# Shaping a Nanobody Against a Sphingobacterium Transcriptional Repressor

A tryptophan on a helix is the landmark of the site examined here, on a transcriptional repressor from Sphingobacterium. The binder is a nanobody, and the target sequence may represent just one domain of the repressor.

Target: MYERIISAMQEKGIIISQKRIWIVEAICRAGNVCDVEEFWLSLRKRHPISWATTYNTLRVLHDYGILEKEVSGSKSIAYYVNDEAKD

Starting nanobody: QVKLEESGGGSVQTGGSLRLTCAASGRTSSIDAMGWFRQAPGKEREFVSGIELEYGFTGYADSVKGRFTISRDNAKNTVDLQMNSLKPEDTAIYYCAAIVFSSDRRTGDIDYYWGQGTQVTVSS

Predicted complex (target, then binder):
């Protein structure tokens, strides 16, 4: 999953920084990002990554089709890896 | 291109409440999120809370979660920080921030615009 996400980012011209690598690794460990705040809080225990950087990266991965987004309720945004990137 | 004005700071006793307001003006349509940072004497500026303006999801620093609530009014271009159960450790200058992602989101660049800051003092 990790290598396919990185390859998709490269194909789409998404800049691959160390912070974005850490975020992609965290996506792979979690499987789904069910709550952006909880994802960020868990991620920052491992790495010094801001709330803004975390959201920026999730948004760009969604905008370029690597993540799919599900919006439910007033506050719930979930991101999940689309089927093409899973393999 | 973005100007921010904070209001609502002041002095309060431990356990008290304050409500901060930040009003954005200028090129406000480009703002992706707004938030609050704080800086105590001798310390670095730290993240307190943020709110994303399209979907309204929030983030809170661990030290304030459950005590502070961020809210937005997109029609007025304002965000509020309701601060309850204040502690002396919350004493700081509070800065409003406007968060703007670059037009090419692939780069990951983030621009911050800052207010002048408003003092919050919590006495024991």
């Amino acid at each position: 999953m990790y290598e396919r996400i990185i390859s998709a980012m490269q194909e789409k011209g998404i800049i691959i920084s160390q912070k974005r690598i850490w975020i992609v690794e965290a996506i792979c460990r979690a499987g789904n990002v069910c709550d952006v705040e909880e994802f960020w809080l868990s991620l920052r225990k491992r790495h010094p990554i801001s709330w803004a950087t975390t959201y920026n990266t999730l948004r760009v991965l969604h905008d370029y089709g690597i993540l799919e987004k599900e919006v439910s309720g007033s506050k719930s945004i979930a991101y999940y890896v689309n089927d093409e990137a899973k393999d | 291109q973005v100007k921010l004005e904070e209001s609502g700071g002041g002095s309060v006793q431990t356990g008290g409440s304050l409500r901060l307001t930040c009003a954005a003006s200028g090129r406000t349509s480009s703002i992706d999120a707004m938030g609050w940072f704080r800086q105590a004497p001798g310390k670095e500026r730290e993240f307190v809370s943020g709110i994303e303006l399209e979907y309204g999801f929030t983030g809170y620093a661990d030290s304030v979660k459950g005590r502070f609530t961020i809210s937005r009014d997109n029609a007025k271009n304002t965000v509020d920080l309701q601060m309850n159960s204040l502690k002396p450790e919350d004493t700081a200058i509070y800065y409003c921030a406007a968060i703007v992602f670059s037009s090419d989101r692939r780069t990951g660049d983030i621009d911050y615009y800052w207010g002048q800051g408003t003092q919050v003092t919590v006495s024991s």

All structures are computed, and every change in binding is a model's judgment of the interface rather than a measurement. Numbering runs sequentially along each chain and follows no antibody scheme.

The tryptophan, target W51, initially lies against binder A33, F47 and F57. The binder's CDR2 loop covers target Y55 and reaches K69, while CDR3 extends from target A52 to the loop around I15. Each step alters the parent sequence, meaning the best design so far.

## Step 1. E52W+I110M

Carrying E52W+I110M, the binder forms a weaker predicted interaction with the target than the parent sequence does. In CDR2, E52 rests against target Y55, and the tryptophan also reaches W51 and A52. In CDR3, M110 keeps the isoleucine's contact with target T53 but not with A52. Binder F101 shifts from target Y55 to A52, and binder F57 and I99 lose contacts, suggesting that added bulk disturbs the neighbors. Neither substitution is kept.

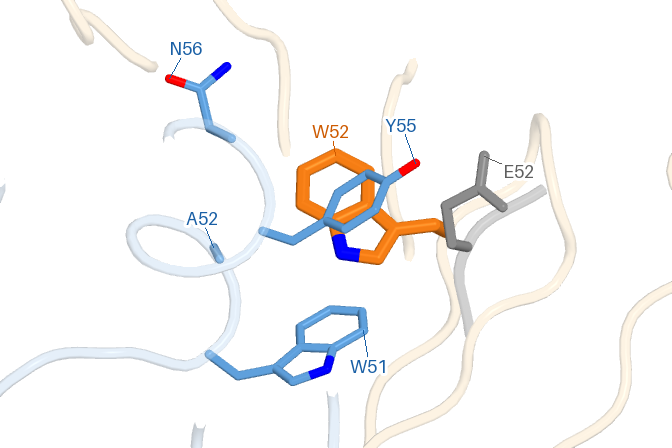
E52W beside target W51, A52, Y55 and N56, with the old side chain gray, the new one orange and target residues blue. Each close-up shows one of several predicted models, with close polar atoms joined by dashes; the text follows the consensus of the predictions, so the two can differ.

## Step 2. I51T

The predicted affinity for I51T is essentially unaltered. Either side chain at this CDR2 position only grazes target W51. Binder E52 gains a hydrogen bond to target Y55 without evident benefit, and the parent sequence stands.

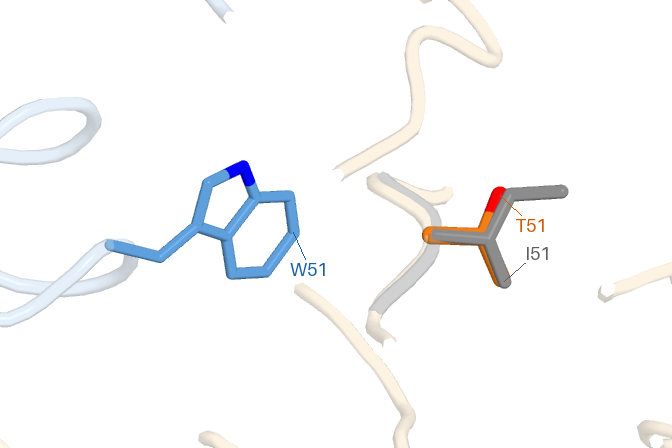
I51T beside target W51.

## Step 3. R105P+G108D

Modelled binding after R105P+G108D is better than that of the parent sequence. In CDR3, R105 forms a salt bridge with target D63 but also sits near the like charge of target R59. Proline instead lies against target I14 and Y64 and makes a backbone-to-backbone hydrogen bond with I15, while binder R106 loses its contacts with target K12, G13 and I14. Where G108 hardly meets the target, aspartate hydrogen-bonds to S17 and rests against R20.

Relief of repulsion, a stiffer loop and the new polar contact may all contribute. Both substitutions enter the parent sequence.

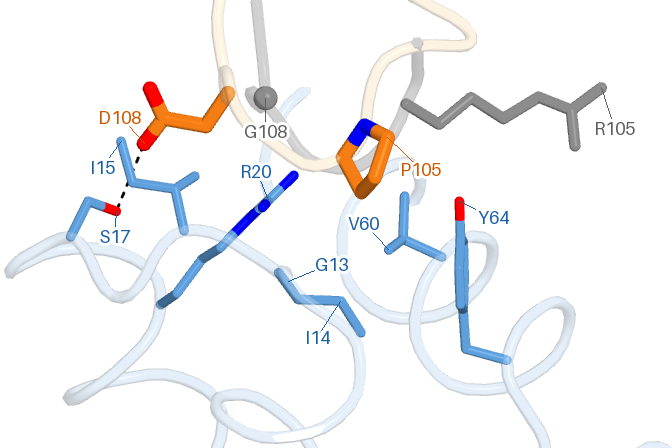
R105P+G108D with target I14, I15, S17, R20 and Y64.

## Step 4. F101Y+Y112L

In the F101Y+Y112L variant, predicted recognition of the target is far poorer. In the parent CDR3, F101 lies across target A52, Y55, N56 and R59, whereas Y112 only brushes S50 and A52. The variant cannot be placed reliably, so its contacts are unknown. The added hydroxyl may fit badly, or Y112 may support the loop. The pair is discarded.

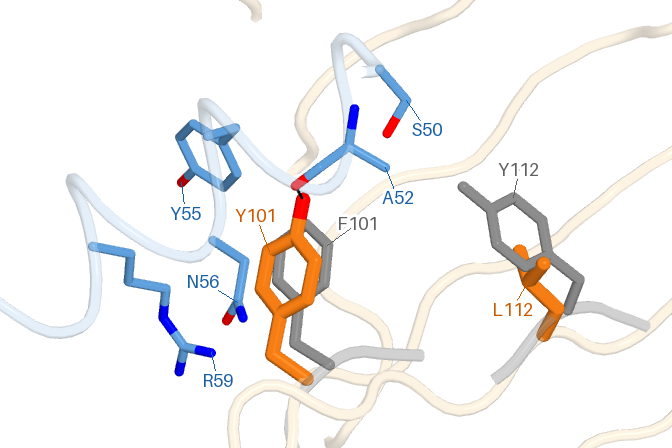
F101Y+Y112L with target S50, A52, Y55, N56 and R59.

## Step 5. P105S+I110V

With P105S+I110V, the binder is expected to hold the target more weakly than the parent sequence does. Serine hydrogen-bonds to target Y64 and, through its backbone, to R20, but gives up proline's contacts with I14 and I15. Valine at 110 trades target T53 for N56. The new hydrogen bonds apparently do not repay these losses, so binder P105 and I110 stay.

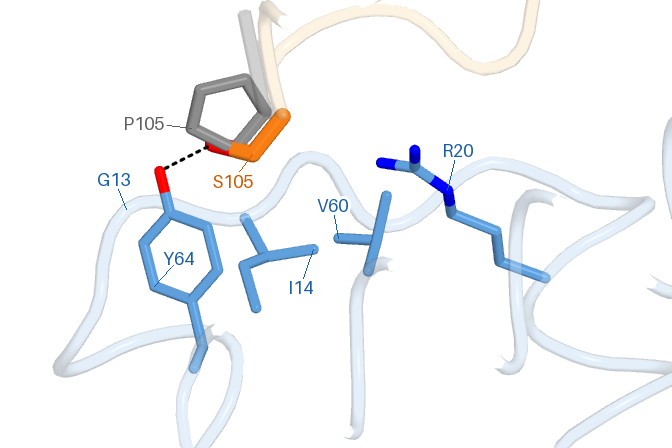
P105S with target G13, I14, R20, V60 and Y64.

## Step 6. Y55F+I110L

Computed affinity for Y55F+I110L is severely compromised. Binder Y55 hydrogen-bonds to target K69 and touches V71 and I77, whereas phenylalanine, lacking the hydroxyl, retains only I77. Leucine at 110, like valine, exchanges target T53 for N56. Losing the polar link to the lysine is a plausible cost, but the two effects cannot be separated. The parent sequence is unchanged.

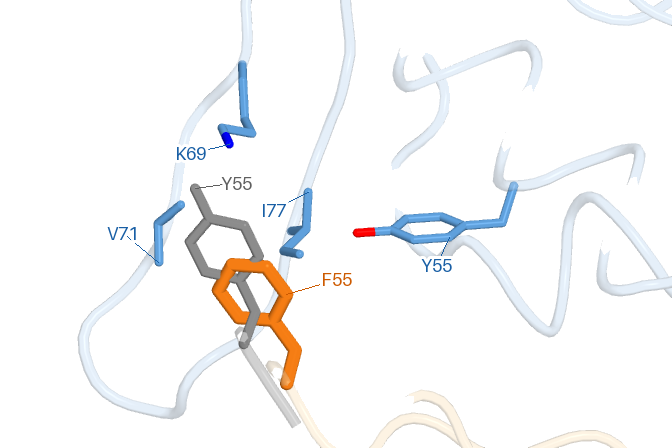
Binder Y55F with target Y55, K69, V71 and I77.

## Step 7. F57A+I99H

After F57A+I99H, predicted binding is far worse than that of the parent sequence. Binder F57 covers a hydrophobic patch of target V36, W51, Y55 and I77, and I99 in CDR3 meets target A52. No dependable complex emerges for the variant. Alanine probably leaves the patch uncovered, and histidine may be too polar opposite a methyl group. Both are dropped.

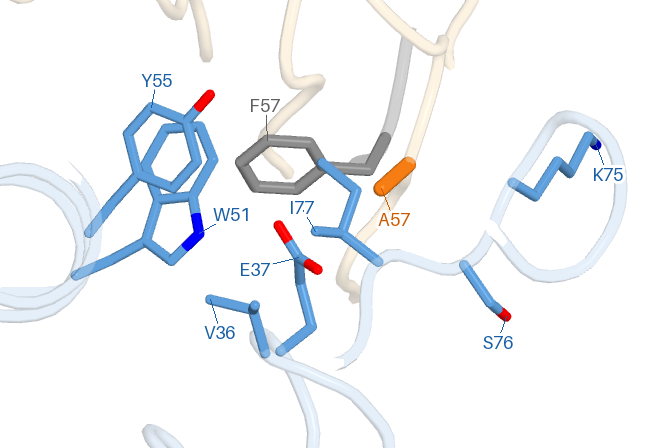
F57A with target V36, W51, Y55 and I77.

## Step 8. F101G+S102P

The F101G+S102P variant is predicted to recognize the target much more poorly. Glycine removes the ring that lies along the target helix from A52 to R59. Proline constrains the backbone at the point where S102 hydrogen-bonds to target R59. Either could unseat CDR3, though the variant's placement is too uncertain to tell. The parent sequence is retained.

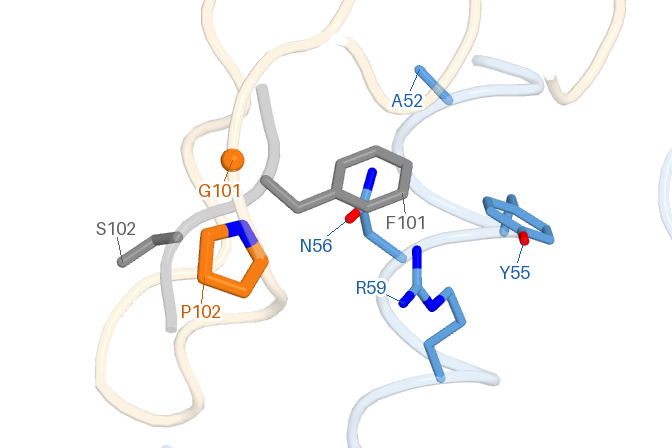
F101G+S102P with target A52, Y55, N56 and R59.

## Step 9. E52D+T107S

Carrying E52D+T107S, the binder makes a weaker modelled interaction than the parent sequence. Aspartate keeps glutamate's contact with target Y55 and adds a hydrogen bond to it. S107 makes a backbone hydrogen bond to target R20, which threonine only skims. Binder P105, however, loses target I14. These contacts do not clearly explain the decline, and the pair is set aside.

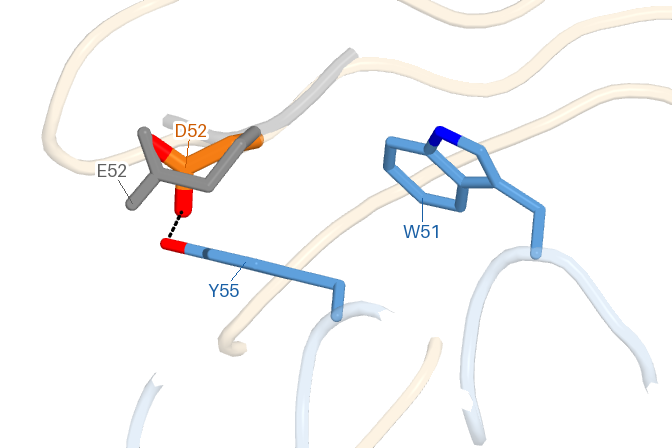
E52D beside target W51 and Y55.

## Step 10. G56R

Expected affinity for G56R is about the same as that of the parent sequence. This CDR2 glycine scarcely reaches target K75, and arginine finds no lasting partner, probably because it faces solvent. A new backbone hydrogen bond from binder T107 to target R20 brings no clear gain, so G56 remains.

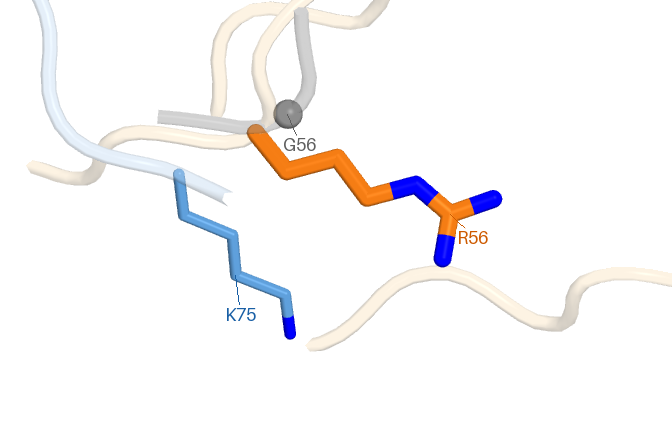
G56R beside target K75.

## Step 11. F101L+S102G

Computed binding after F101L+S102G is far worse than that of the parent sequence. The parent's aromatic contact with the target helix and its backbone bond to target R59 are again at stake, and the variant yields no trustworthy arrangement. Leucine may be a poor replacement for a flat ring, or glycine may loosen the loop. Neither is adopted.

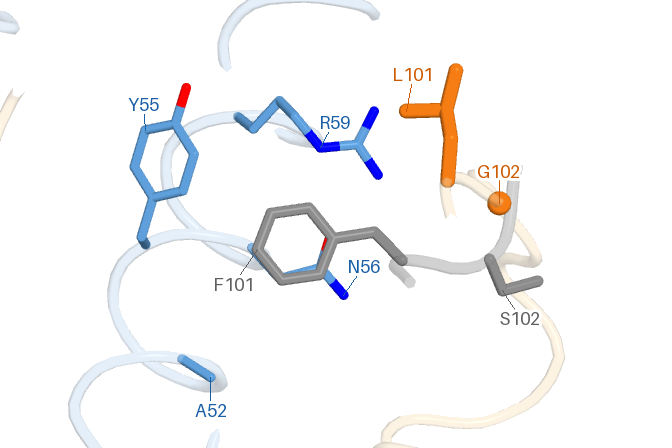
F101L+S102G laid onto the earlier design's pose, with target A52, Y55, N56 and R59.

## Step 12. Y55D+F57I

In the Y55D+F57I variant, predicted recognition of the target is better. Aspartate replaces tyrosine's hydrogen bond to target K69 with a salt bridge, keeping contact with I77 while releasing V71. Isoleucine at 57 loses target W51 but still covers V36, Y55 and I77. Charge pairing beside a compact hydrophobic side chain appears to suit this surface, although neither substitution is tested alone. Both are carried forward.

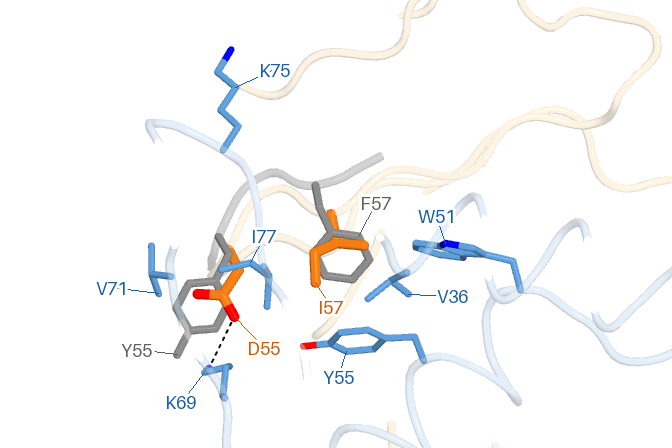
Binder Y55D+F57I with target V36, W51, Y55, K69, V71 and I77.

## Step 13. G50Y+I57L

Bearing G50Y+I57L, the binder is predicted to interact far more weakly than the new parent sequence. In CDR2, G50 lies just within reach of target W51, so a tyrosine there may collide with the indole ring. Leucine may also fit target V36, Y55 and I77 less well than isoleucine. Without a reliable model of the variant, both remain conjectures. The pair is rejected.

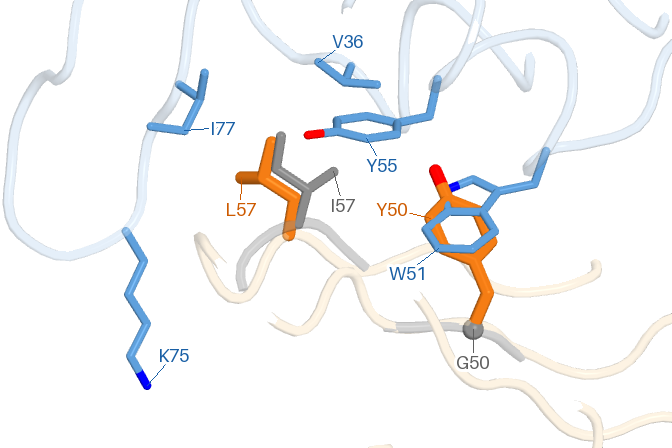
G50Y+I57L laid onto the earlier design's pose, with target V36, W51, Y55 and I77.

## Step 14. G59L+I99L

Modelled affinity for G59L+I99L is greatly compromised. G59, another CDR2 glycine, lightly touches target E37 and W51, while binder I99 sits against target A52. The variant has no convincing docked position. Leucine may crowd the tryptophan from position 59, or its different branching may spoil the fit at 99. The parent sequence stands.

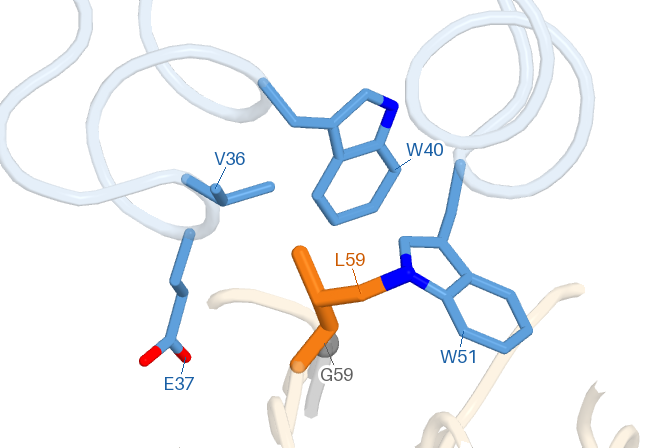
G59L with target V36, E37, W40 and W51.

## Step 15. E52A

Predicted binding after E52A is better than that of the parent sequence. Glutamate now lies against target W51 and Y55, and alanine keeps only the tyrosine. Binder D55 gains both close contact and a hydrogen bond with target Y55, although binder S102 loses its backbone bond to target R59.

Here the gain belongs to a single substitution. Alanine probably helps by removing a charge from an aromatic surface and making room for binder D55, a reading consistent with the poorer results for variants with bulky W52 or charged D52. E52A joins the parent sequence.

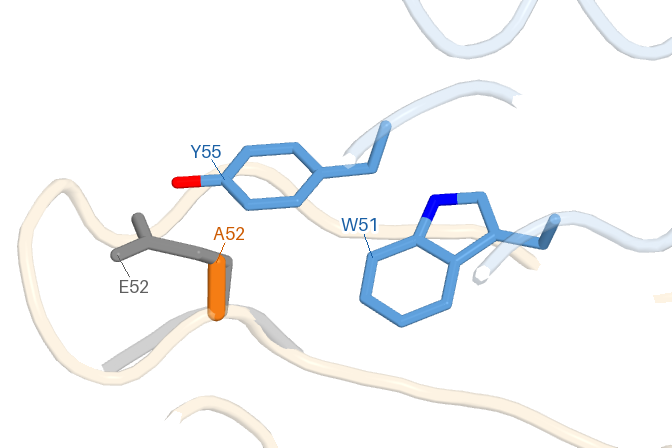
E52A beside target W51 and Y55.

## Step 16. I99P+S102K

In the I99P+S102K variant, computed recognition is far poorer. Proline still meets target A52, and lysine, like serine, makes only glancing contact near target R59. Binder I110 loses target T53, while binder F101 gains target A52 and the backbones of binder P105 and T107 bond to target R20. The contacts do not account for so large a drop; backbone strain or repulsion from target R59 might. Neither substitution is kept.

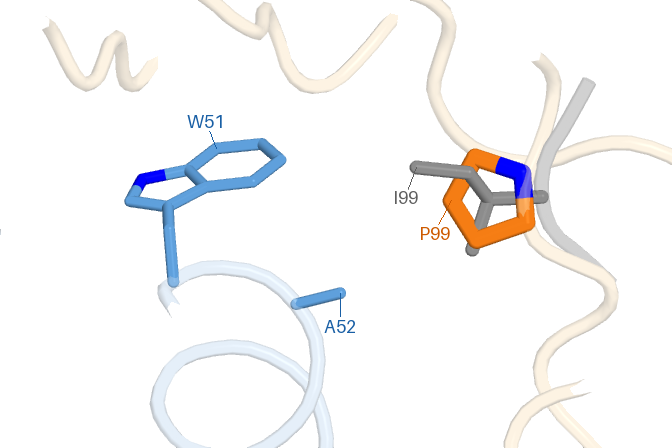
I99P beside target W51 and A52.

## Step 17. I51G+D108Q

Carrying I51G+D108Q, the binder forms a weaker predicted interaction than the parent sequence. Glutamine preserves aspartate's hydrogen bond to target S17 but loses contact with I15 and removes a negative charge near R20. Binder position 51 remains marginal to target W51, though glycine could destabilize CDR2. The pair is not retained.

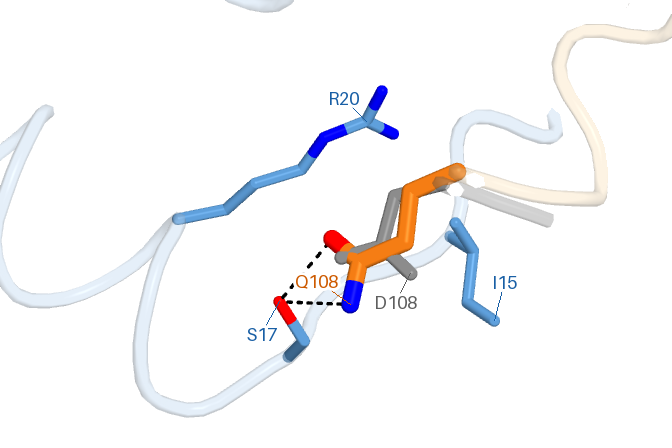
D108Q with target I15, S17 and R20.

## The resulting design

The best design carries E52A+Y55D+F57I+R105P+G108D. Its interface is modelled with confidence, and its predicted binding is far better than that of the starting nanobody.

Final sequence: QVKLEESGGGSVQTGGSLRLTCAASGRTSSIDAMGWFRQAPGKEREFVSGIALEDGITGYADSVKGRFTISRDNAKNTVDLQMNSLKPEDTAIYYCAAIVFSSDPRTDDIDYYWGQGTQVTVSS

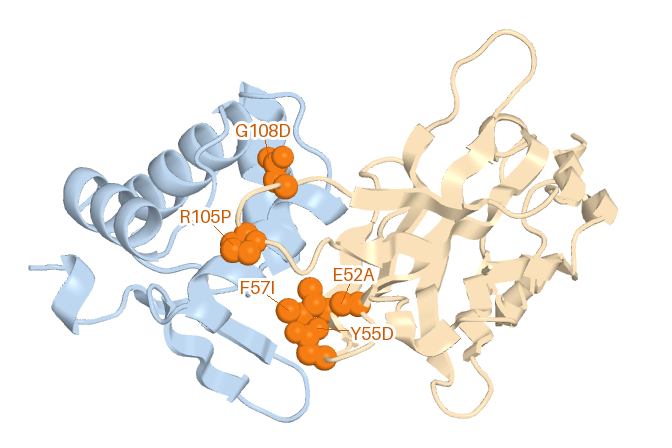
The whole final complex, with the target pale blue, the binder pale orange and side chains that differ from the start as orange spheres.

## What this target wants from a binder

Around target W51 and Y55, the predictions favor a close hydrophobic fit. Binder A33 and F47 meet the tryptophan, while a small, uncharged A52 and a branched I57 meet the tyrosine. Binder I99, F101 and I110 cover the helix from target A52 to R59. Every variant altering one of these three fares worse, though always with a second substitution present.

At the edges, the predictions favor complementary charges and polar groups: binder D55 with target K69, framework K65 with target E37 and E38, and binder D108 with target S17. Proline at binder 105 suits target I14 and Y64 and allows backbone pairing with I15.

The same predictions argue against bulk or negative charge at binder 52 and, less directly, against large residues at binder 50 and 59, a very small one at 57, a nonpolar one at 55, and positive charge near target R59. They give no reason to sacrifice existing hydrophobic contacts merely to add a hydrogen bond.